# Fitting a minibinder to an Fe-S metabolism associated domain

A surface that mixes exposed hydrophobic side chains with charges of both signs poses a double problem. A partner must cover the greasy patches while compensating any polar groups it takes away from water. The site studied here, on an Fe-S metabolism associated domain-containing protein, is such a surface, and its partner is a 64-residue minibinder. All structures and binding outcomes below are computed predictions, not assay results.

Target sequence: MISEALQDIIQELAEIEDRMERFEFIFDLADDVPELPLEAWSDDNRVKGCQSQAHLEVSLENNRVLLRGGADARLVQGLMGLLALGMHDQPLAVARAMTVDHIKEAGVLNSLTPSRSNGVRTMFDMITQRLEAMSDGE

Starting binder: MSEPVRRFRRRLRKPLIQEEFRKHPPEMIEDFTGFIDDLPDPQDRREAREALIAMLRAIGVPVQ

Predicted complex (target, then binder):
């Protein structure tokens, strides 16, 4: 079962029919991801394959997933906020329940250019890959 | 002016939107060009493009 926060946001986004209004809603999610400060941006935490400059850190403490994210574009930070609603400060099992289909269900991919859509997929893939590596080591 | 164009122009006036156009012009222009292309009426598309160009000039973003 995905987080209650993500369920609520998917429902709210799905009720927005106007593509530009959905874009603005995502734009406003930027504050829902804990900031990765600029001093911590490195090649190791850079999202590879993303056209925008985006940096993500993923860790696991007491079986809870911790995300920190930083991007130079506010829309990209907003997409990180959407992912954080599903994964940040959630039990690992809850965070791993999130899939790309939840992103599609919210109408996010349909509201974005191909470049923006690729960016959110690469961010999601990076987080998922890191979480899988952590669960394998347990 | 049609209601879709009026809504489009209202969004272009938002300070956070304008700031992102200043910081990331090509990407933001691509996003908003997509919104313009979704407008079914050719007159609305022309007016929205004109509004976008006018806003970009007003905030100091080079236009072609």
């Amino acid at each position: 079962m995905i987080s209650e926060a993500l369920q609520d946001i998917i429902q709210e986004l799905a009720e927005i029919e106007d593509r530009m209004e959905r874009f603005e809603f995502i734009f406003d999610l930027a504050d829902d991801v804990p900031e990765l400060p600029l001093e911590a941006w490195s090649d190791d935490n850079r999202v590879k394959g993303c056209q925008s400059q985006a940096h993500l850190e993923v860790s696991l403490e007491n079986n809870r997933v911790l995300l920190r994210g930083g991007a130079d574009a506010r829309l990209v930070q907003g997409l990180m906020g959407l992912l954080a609603l599903g994964m940040h400060d959630q039990p690992l099992a809850v965070a791993r329940a999130m899939t790309v289909d939840h992103i599609k269900e919210a109408g996010v991919l349909n509201s974005l250019t191909p470049s923006r859509s690729n960016g959110v997929r690469t961010m999601f893939d990076m987080i998922t890959q890191r979480l899988e590596a952590m669960s394998d080591g347990e | 002016m049609s209601e879709p164009v009026r809504r489009f122009r209202r969004r272009l006036r938002k300070p956070l939107i304008q700031e992102e156009f200043r910081k990331h012009p090509p990407e933001m222009i691509e996003d908003f060009t997509g919104f313009i292309d979704d407008l079914p009426d050719p007159q609305d598309r022309r007016e929205a493009r004109e509004a976008l160009i006018a806003m970009l000039r007003a905030i100091g973003v080079p236009v072609q």

The target presents M20, F23 and F27 on a helix, bordered by acidic D18, E21 and E24 and basic R19, R74 and R116. The binder meets them with three helices and their adjoining loops. Each round modifies the working design, the best so far, and is compared with it.

## Round 1: R11→S

R11→S is predicted to strengthen the interaction with the target. In binder helix 1, arginine forms salt bridges with target D18 and E24 and lies against M20 and E24. Serine keeps the M20 contact and hydrogen-bonds to E24. A compact donor may suit this spot better than a long chain that is costly to immobilize. The substitution is kept.

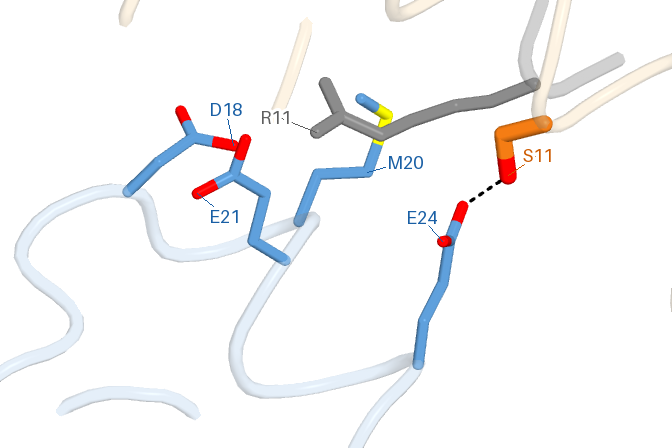
R11→S near target D18, M20, E21 and E24, with the old side chain gray, the new one orange and target residues blue. The close-ups each come from a single predicted structure, whose polar contacts are dashed; the text counts only contacts that most of the models share.

## Round 2: R7→K and I17→M

With R7→K and I17→M, the modelled interface binds better. Lysine preserves the salt bridge to target E21 and adds one to D18. In helix 2, isoleucine touches only target F27, whereas flexible methionine also reaches F23, and binder L16 now settles against F27. Fuller coverage of the rings is a plausible benefit, though neither substitution is tested alone. Both carry forward.

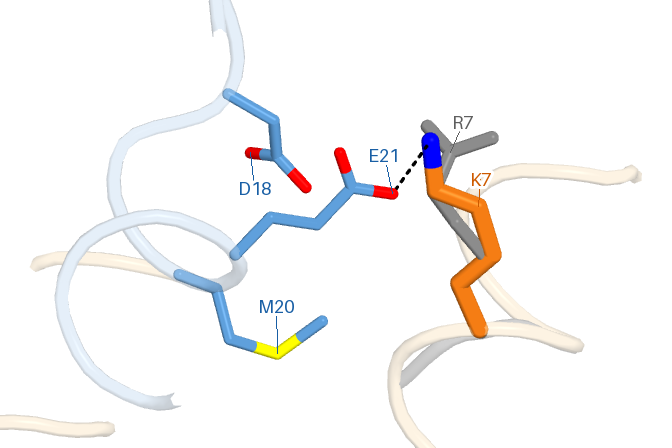
R7→K beside target D18, M20 and E21.

## Round 3: E20→D and D31→L

The E20→D and D31→L pair hurts predicted binding. Binder E20, in helix 2, rests on target F27 and R74 and hydrogen-bonds to the R74 backbone. The shorter aspartate keeps that bond and reaches A73 and L75, but leaves F27. In helix 3, leucine still touches target F23 and adds T113, but cannot retain the salt bridge to R116, which binder E27 takes up. Either loss could matter, and the pair is dropped.

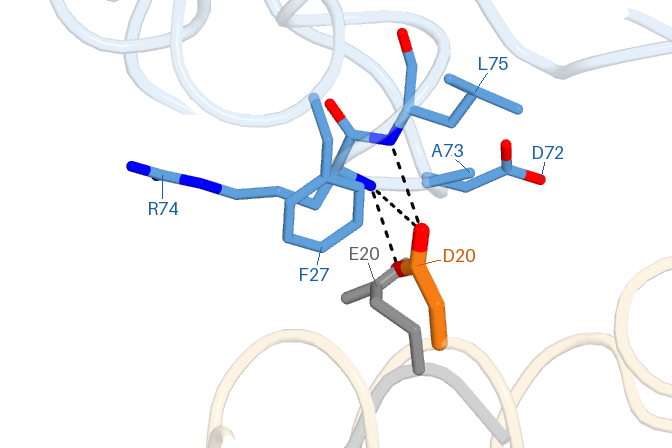
E20→D among target F27, D72, A73, R74 and L75.

## Round 4: M17→I and E20→H

The predicted effect of M17→I and E20→H is sharply reduced engagement. No reliable bound arrangement emerges to replace the contacts of methionine with target F23 and F27, or of glutamate with F27 and R74. Earlier designs accommodate isoleucine, so suspicion falls on histidine, without proof. Neither is kept.

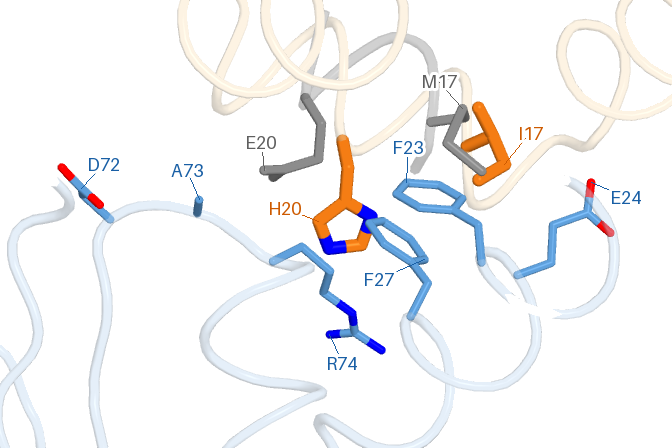
E20→H and M17→I with target F23, E24, F27, D72, A73 and R74.

## Round 5: P26→A

For P26→A, predicted affinity is similar to that of the working design. Neither residue makes lasting target contact from this helix 3 position. Binder K7 loses its packing against target E21, at no evident cost. Proline stays.

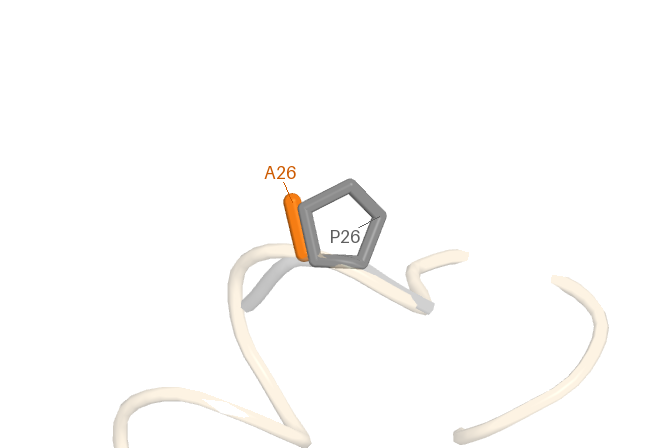
P26→A, with no target residue near enough to draw.

## Round 6: E20→F and F35→Q

Set against E20→F and F35→Q, the working design holds a large predicted advantage. The variant cannot be placed on the target with confidence. It gives up the glutamate that bonds to the target R74 backbone, and puts a polar amide where a helix 3 ring covers target R19, M20 and F23. Either could be disruptive, and both are discarded.

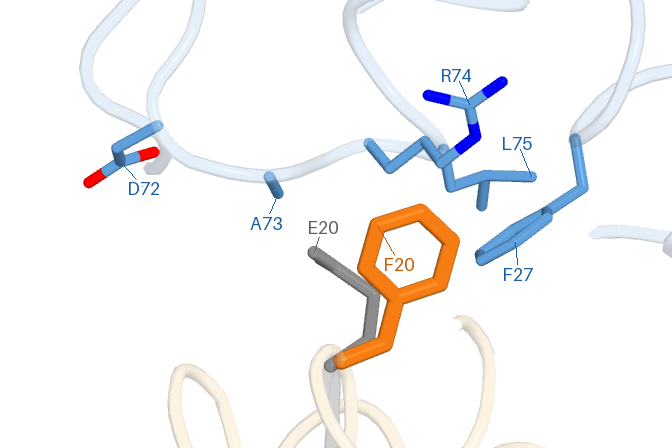
E20→F laid onto the earlier design's pose, near target F27, D72, A73, R74 and L75.

## Round 7: K7→N and L16→I

Together, K7→N and L16→I weaken the computed interaction. Asparagine offers target E21 a neutral hydrogen bond in place of lysine's salt bridges to D18 and E21. Isoleucine keeps leucine's contact with target F27 and adds R74. The lost charge pairing seems the likelier cause, and the working design stands.

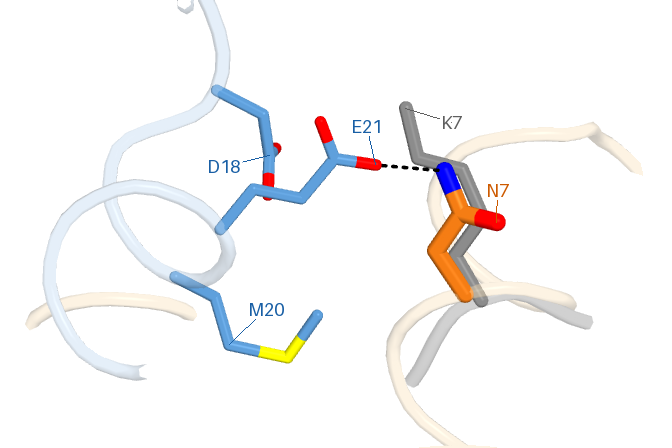
K7→N beside target D18, M20 and E21.

## Round 8: F8→H and E27→H

The variant carrying F8→H and E27→H is predicted to bind far worse, and its position on the target is uncertain. Binder F8, in helix 1, had rested on target M20, while binder E27, in helix 3, only grazed R116. Such modest contacts do not explain so large a fall. Neither histidine is retained.

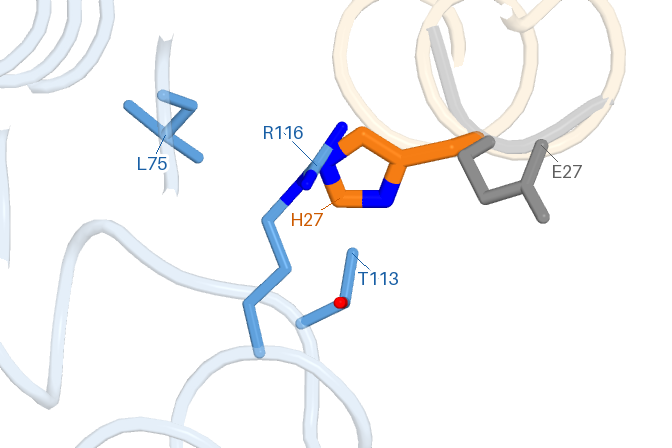
E27→H laid onto the earlier design's pose, near target L75, T113 and R116.

## Round 9: K14→N and L39→I

Making K14→N and L39→I helps predicted binding. Both lie in binder loops. Asparagine gives up lysine's salt bridge to target E24 and just brushes F27, while position 39 has no persistent target contact before or after. Binder G34 gains a backbone hydrogen bond to target R19, but K7 and D38 lose some packing. The contacts offer no clear explanation. This variant becomes the working design.

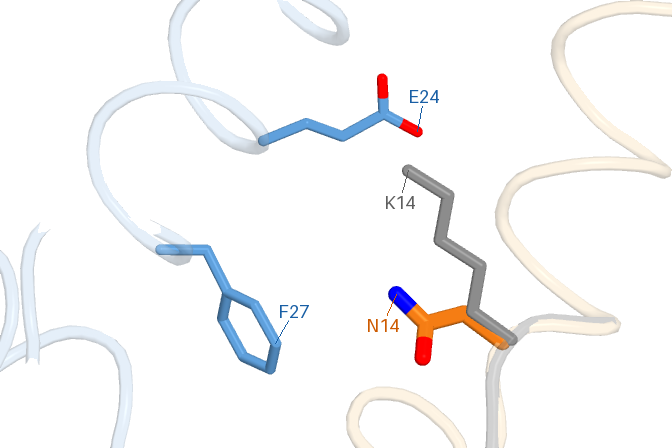
K14→N near target E24 and F27.

## Round 10: K7→T and F35→M

With K7→T and F35→M, modelled target engagement is reduced. Threonine lies against target M20 and E21 but forfeits the E21 salt bridge. Methionine touches target R19, M20 and F23 just as phenylalanine does, yet binder M28 slips off F23. The missing charge or the missing flat ring may be responsible. The pair is set aside.

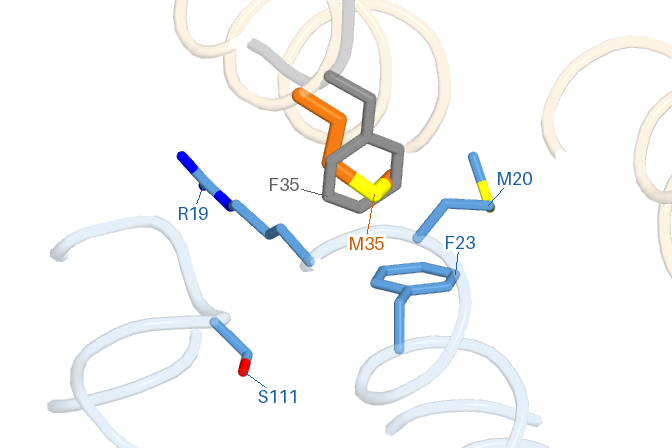
F35→M against target R19, M20, F23 and S111.

## Round 11: F8→L and E20→R

For F8→L and E20→R, predicted affinity is much lower. Leucine sits against target M20, which phenylalanine by now only skims. Arginine keeps the target F27 contact but abandons R74 and pairs with target D28. The binder shifts, pulling its L16 off target F27 and its M17 off F23. The new salt bridge apparently cannot repay this rearrangement, and neither substitution is kept.

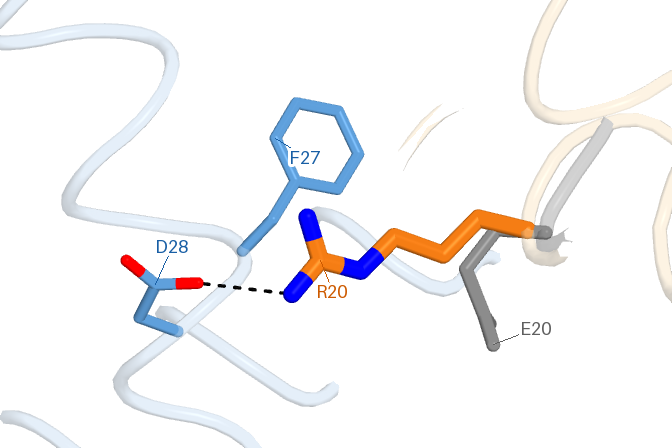
E20→R near target F27 and D28, with the old binder laid onto the new pose.

## Round 12: K7→L and D31→A

Comparing K7→L and D31→A with the working design, the predicted advantage lies heavily with the latter. Leucine makes only glancing contact with target M20 and E21, and alanine with F23. The original salt bridges, to E21 and R116 respectively, disappear. Binder E27 pairs with R116 instead, seemingly an inadequate replacement. K7 and D31 stay.

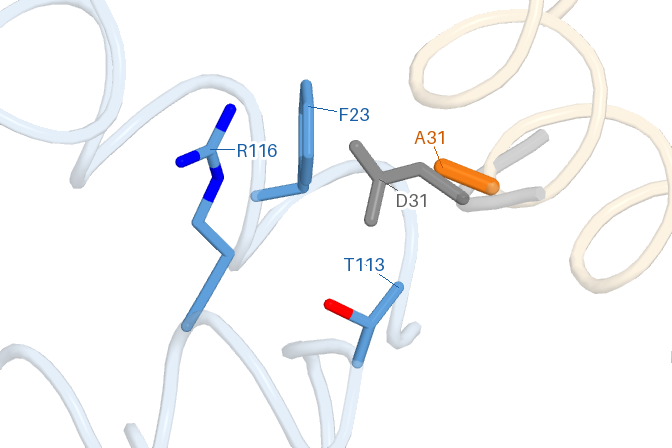
D31→A near target F23, T113 and R116.

## Round 13: D31→Q and F32→L

D31→Q with F32→L greatly weakens the modelled interaction. Glutamine touches target F23, L112 and T113 and hydrogen-bonds to the S111 and T113 backbone, but the R116 salt bridge is gone. Next door, leucine contacts target M20 where phenylalanine met F23. Binder K7 also loses target E21. The added hydrogen bonds appear not to offset these losses, and the pair is dropped.

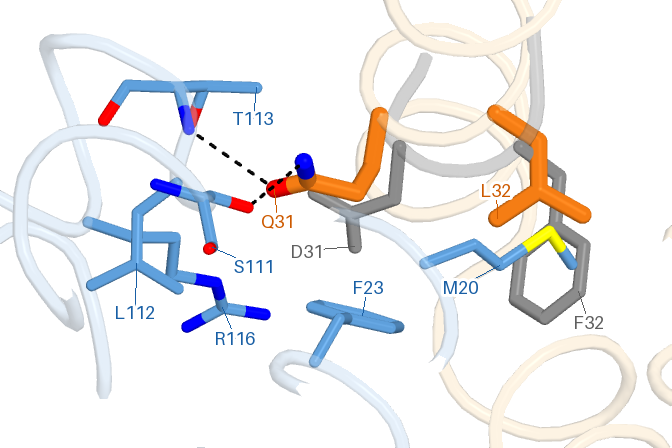
D31→Q and F32→L with target M20, F23, S111, L112, T113 and R116.

## Round 14: K23→Y and H24→V

The K23→Y and H24→V variant is expected to bind far worse. At the end of binder helix 2 and in the following loop, K23 and H24 hydrogen-bond to the target D72 backbone, and H24 nestles against D72 and A73. Tyrosine instead lies on target R116, and valine scarcely reaches T113. Releasing the D72 loop probably removes an anchor. The original residues remain.

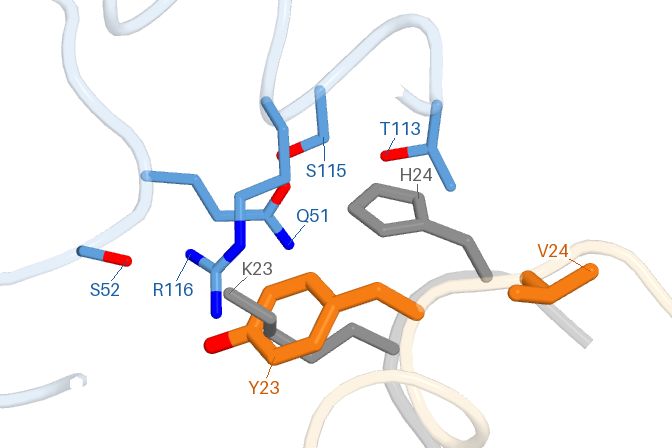
K23→Y and H24→V near target Q51, S52, T113, S115 and R116, with the old binder laid onto the new pose.

## Round 15: L16→K

L16→K is roughly neutral for predicted binding. Lysine's hydrocarbon stem can stand in for leucine on target F27, although its charge approaches the like charge of R74. This suggests a tolerant position, but with no clear gain, leucine stays.

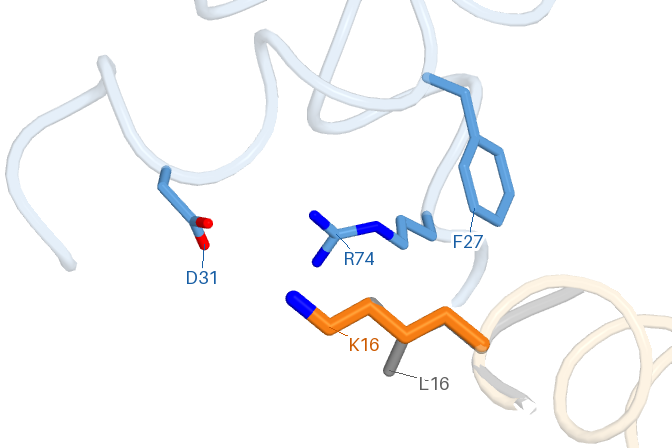
L16→K near target F27, D31 and R74.

## Round 16: E20→N

The computed effect of E20→N is greatly reduced engagement. Asparagine preserves the contacts with target F27 and R74, including the backbone hydrogen bond, while binder K23 loses its bond to the target D72 backbone. This lone substitution shows that position 20 matters in itself. Since aspartate, histidine, phenylalanine and arginine also appear only in poorer variants, the site probably wants glutamate's reach and negative charge together. E20 stays.

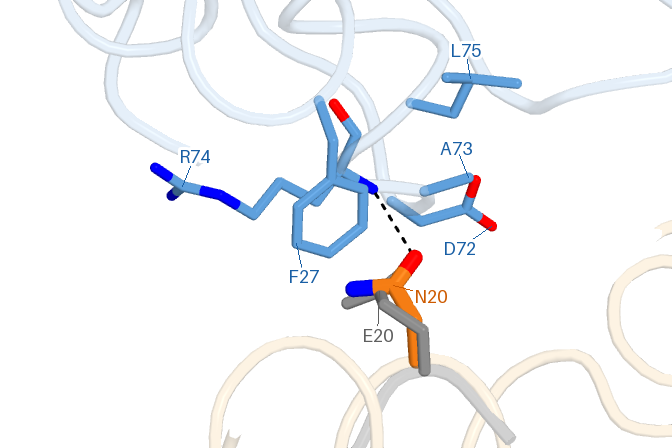
E20→N among target F27, D72, A73, R74 and L75.

## Round 17: F8→W and F35→Y

With F8→W and F35→Y, predicted affinity is far lower. Tryptophan makes firmer contact with target M20 than phenylalanine does. Tyrosine retains target R19, M20 and F23 and adds a hydrogen bond to the S111 backbone. The contacts do not account for the decline, though extra bulk could strain the fit. Both are discarded.

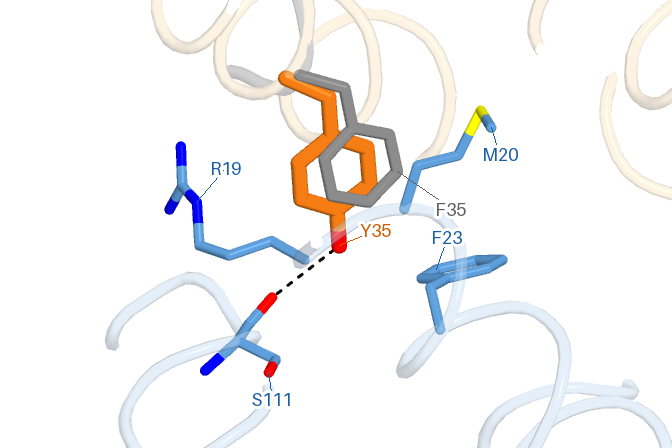
F35→Y against target R19, M20, F23 and S111.

## Round 18: R10→N and F35→L

Between R10→N plus F35→L and the working design, the prediction favors the working design. Position 10, in helix 1, has no stable target contact with either residue. Leucine touches the same target R19, M20 and F23 as phenylalanine, but binder M28 loses F23 and G34 loses its bond to R19. Phenylalanine's shape may help seat helix 3, although position 35 is never varied alone. The pair is not kept.

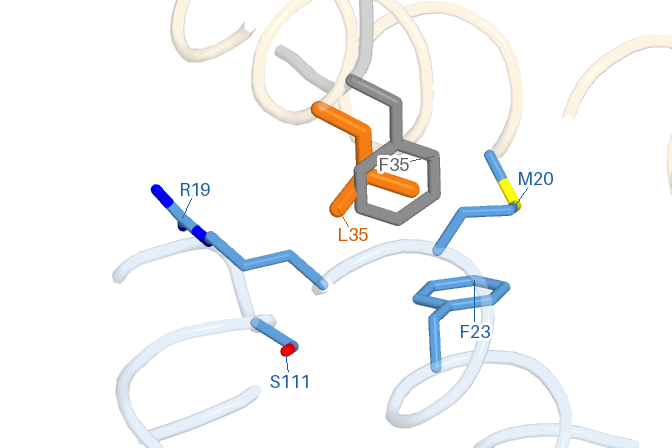
F35→L against target R19, M20, F23 and S111.

## What this target wants

The best design is the one reached in round 9, carrying R7→K, R11→S, K14→N, I17→M and L39→I. It is predicted to bind far better than the starting binder, with a confidently modelled interface.

Final binder: MSEPVRKFRRSLRNPLMQEEFRKHPPEMIEDFTGFIDDIPDPQDRREAREALIAMLRAIGVPVQ

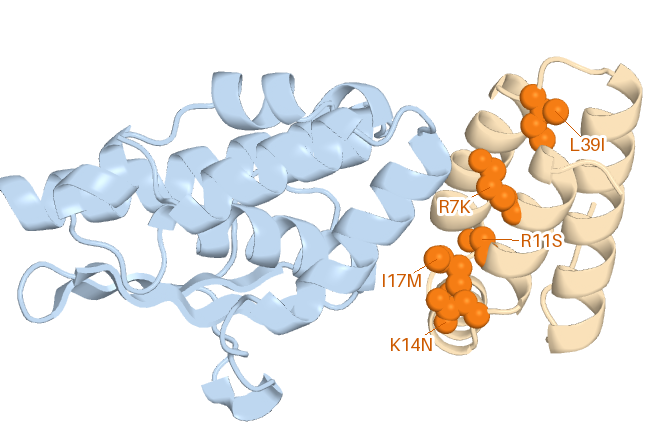
The final complex, with the target pale blue, the binder pale orange and side chains that differ from the start as orange spheres.

The predictions favor a hydrophobic center in which binder M17 spans target F23 and F27, M28 and F32 cover F23, and F35 lies across R19, M20 and F23. Binder position 16 accepts leucine or lysine against target F27.

Around that center, they favor particular polar partners: glutamate at binder position 20 beside target R74, aspartate at 31 for R116, lysine at 7 for E21, and a small serine at 11 for E24. Binder K23 and H24 hold the target D72 backbone, and D38 pairs with target R19. The evidence is most direct for positions 11 and 20, each of which changes the outcome when substituted alone.

The models argue against replacing binder E20, neutralizing K7 or D31, removing the hydrogen bonds to the target D72 loop, or exchanging F8 or F35, although most of these warnings rest on paired substitutions. They also discourage adding contacts for their own sake: salt bridges are lost in some improved designs, and new hydrogen bonds appear in some much poorer ones.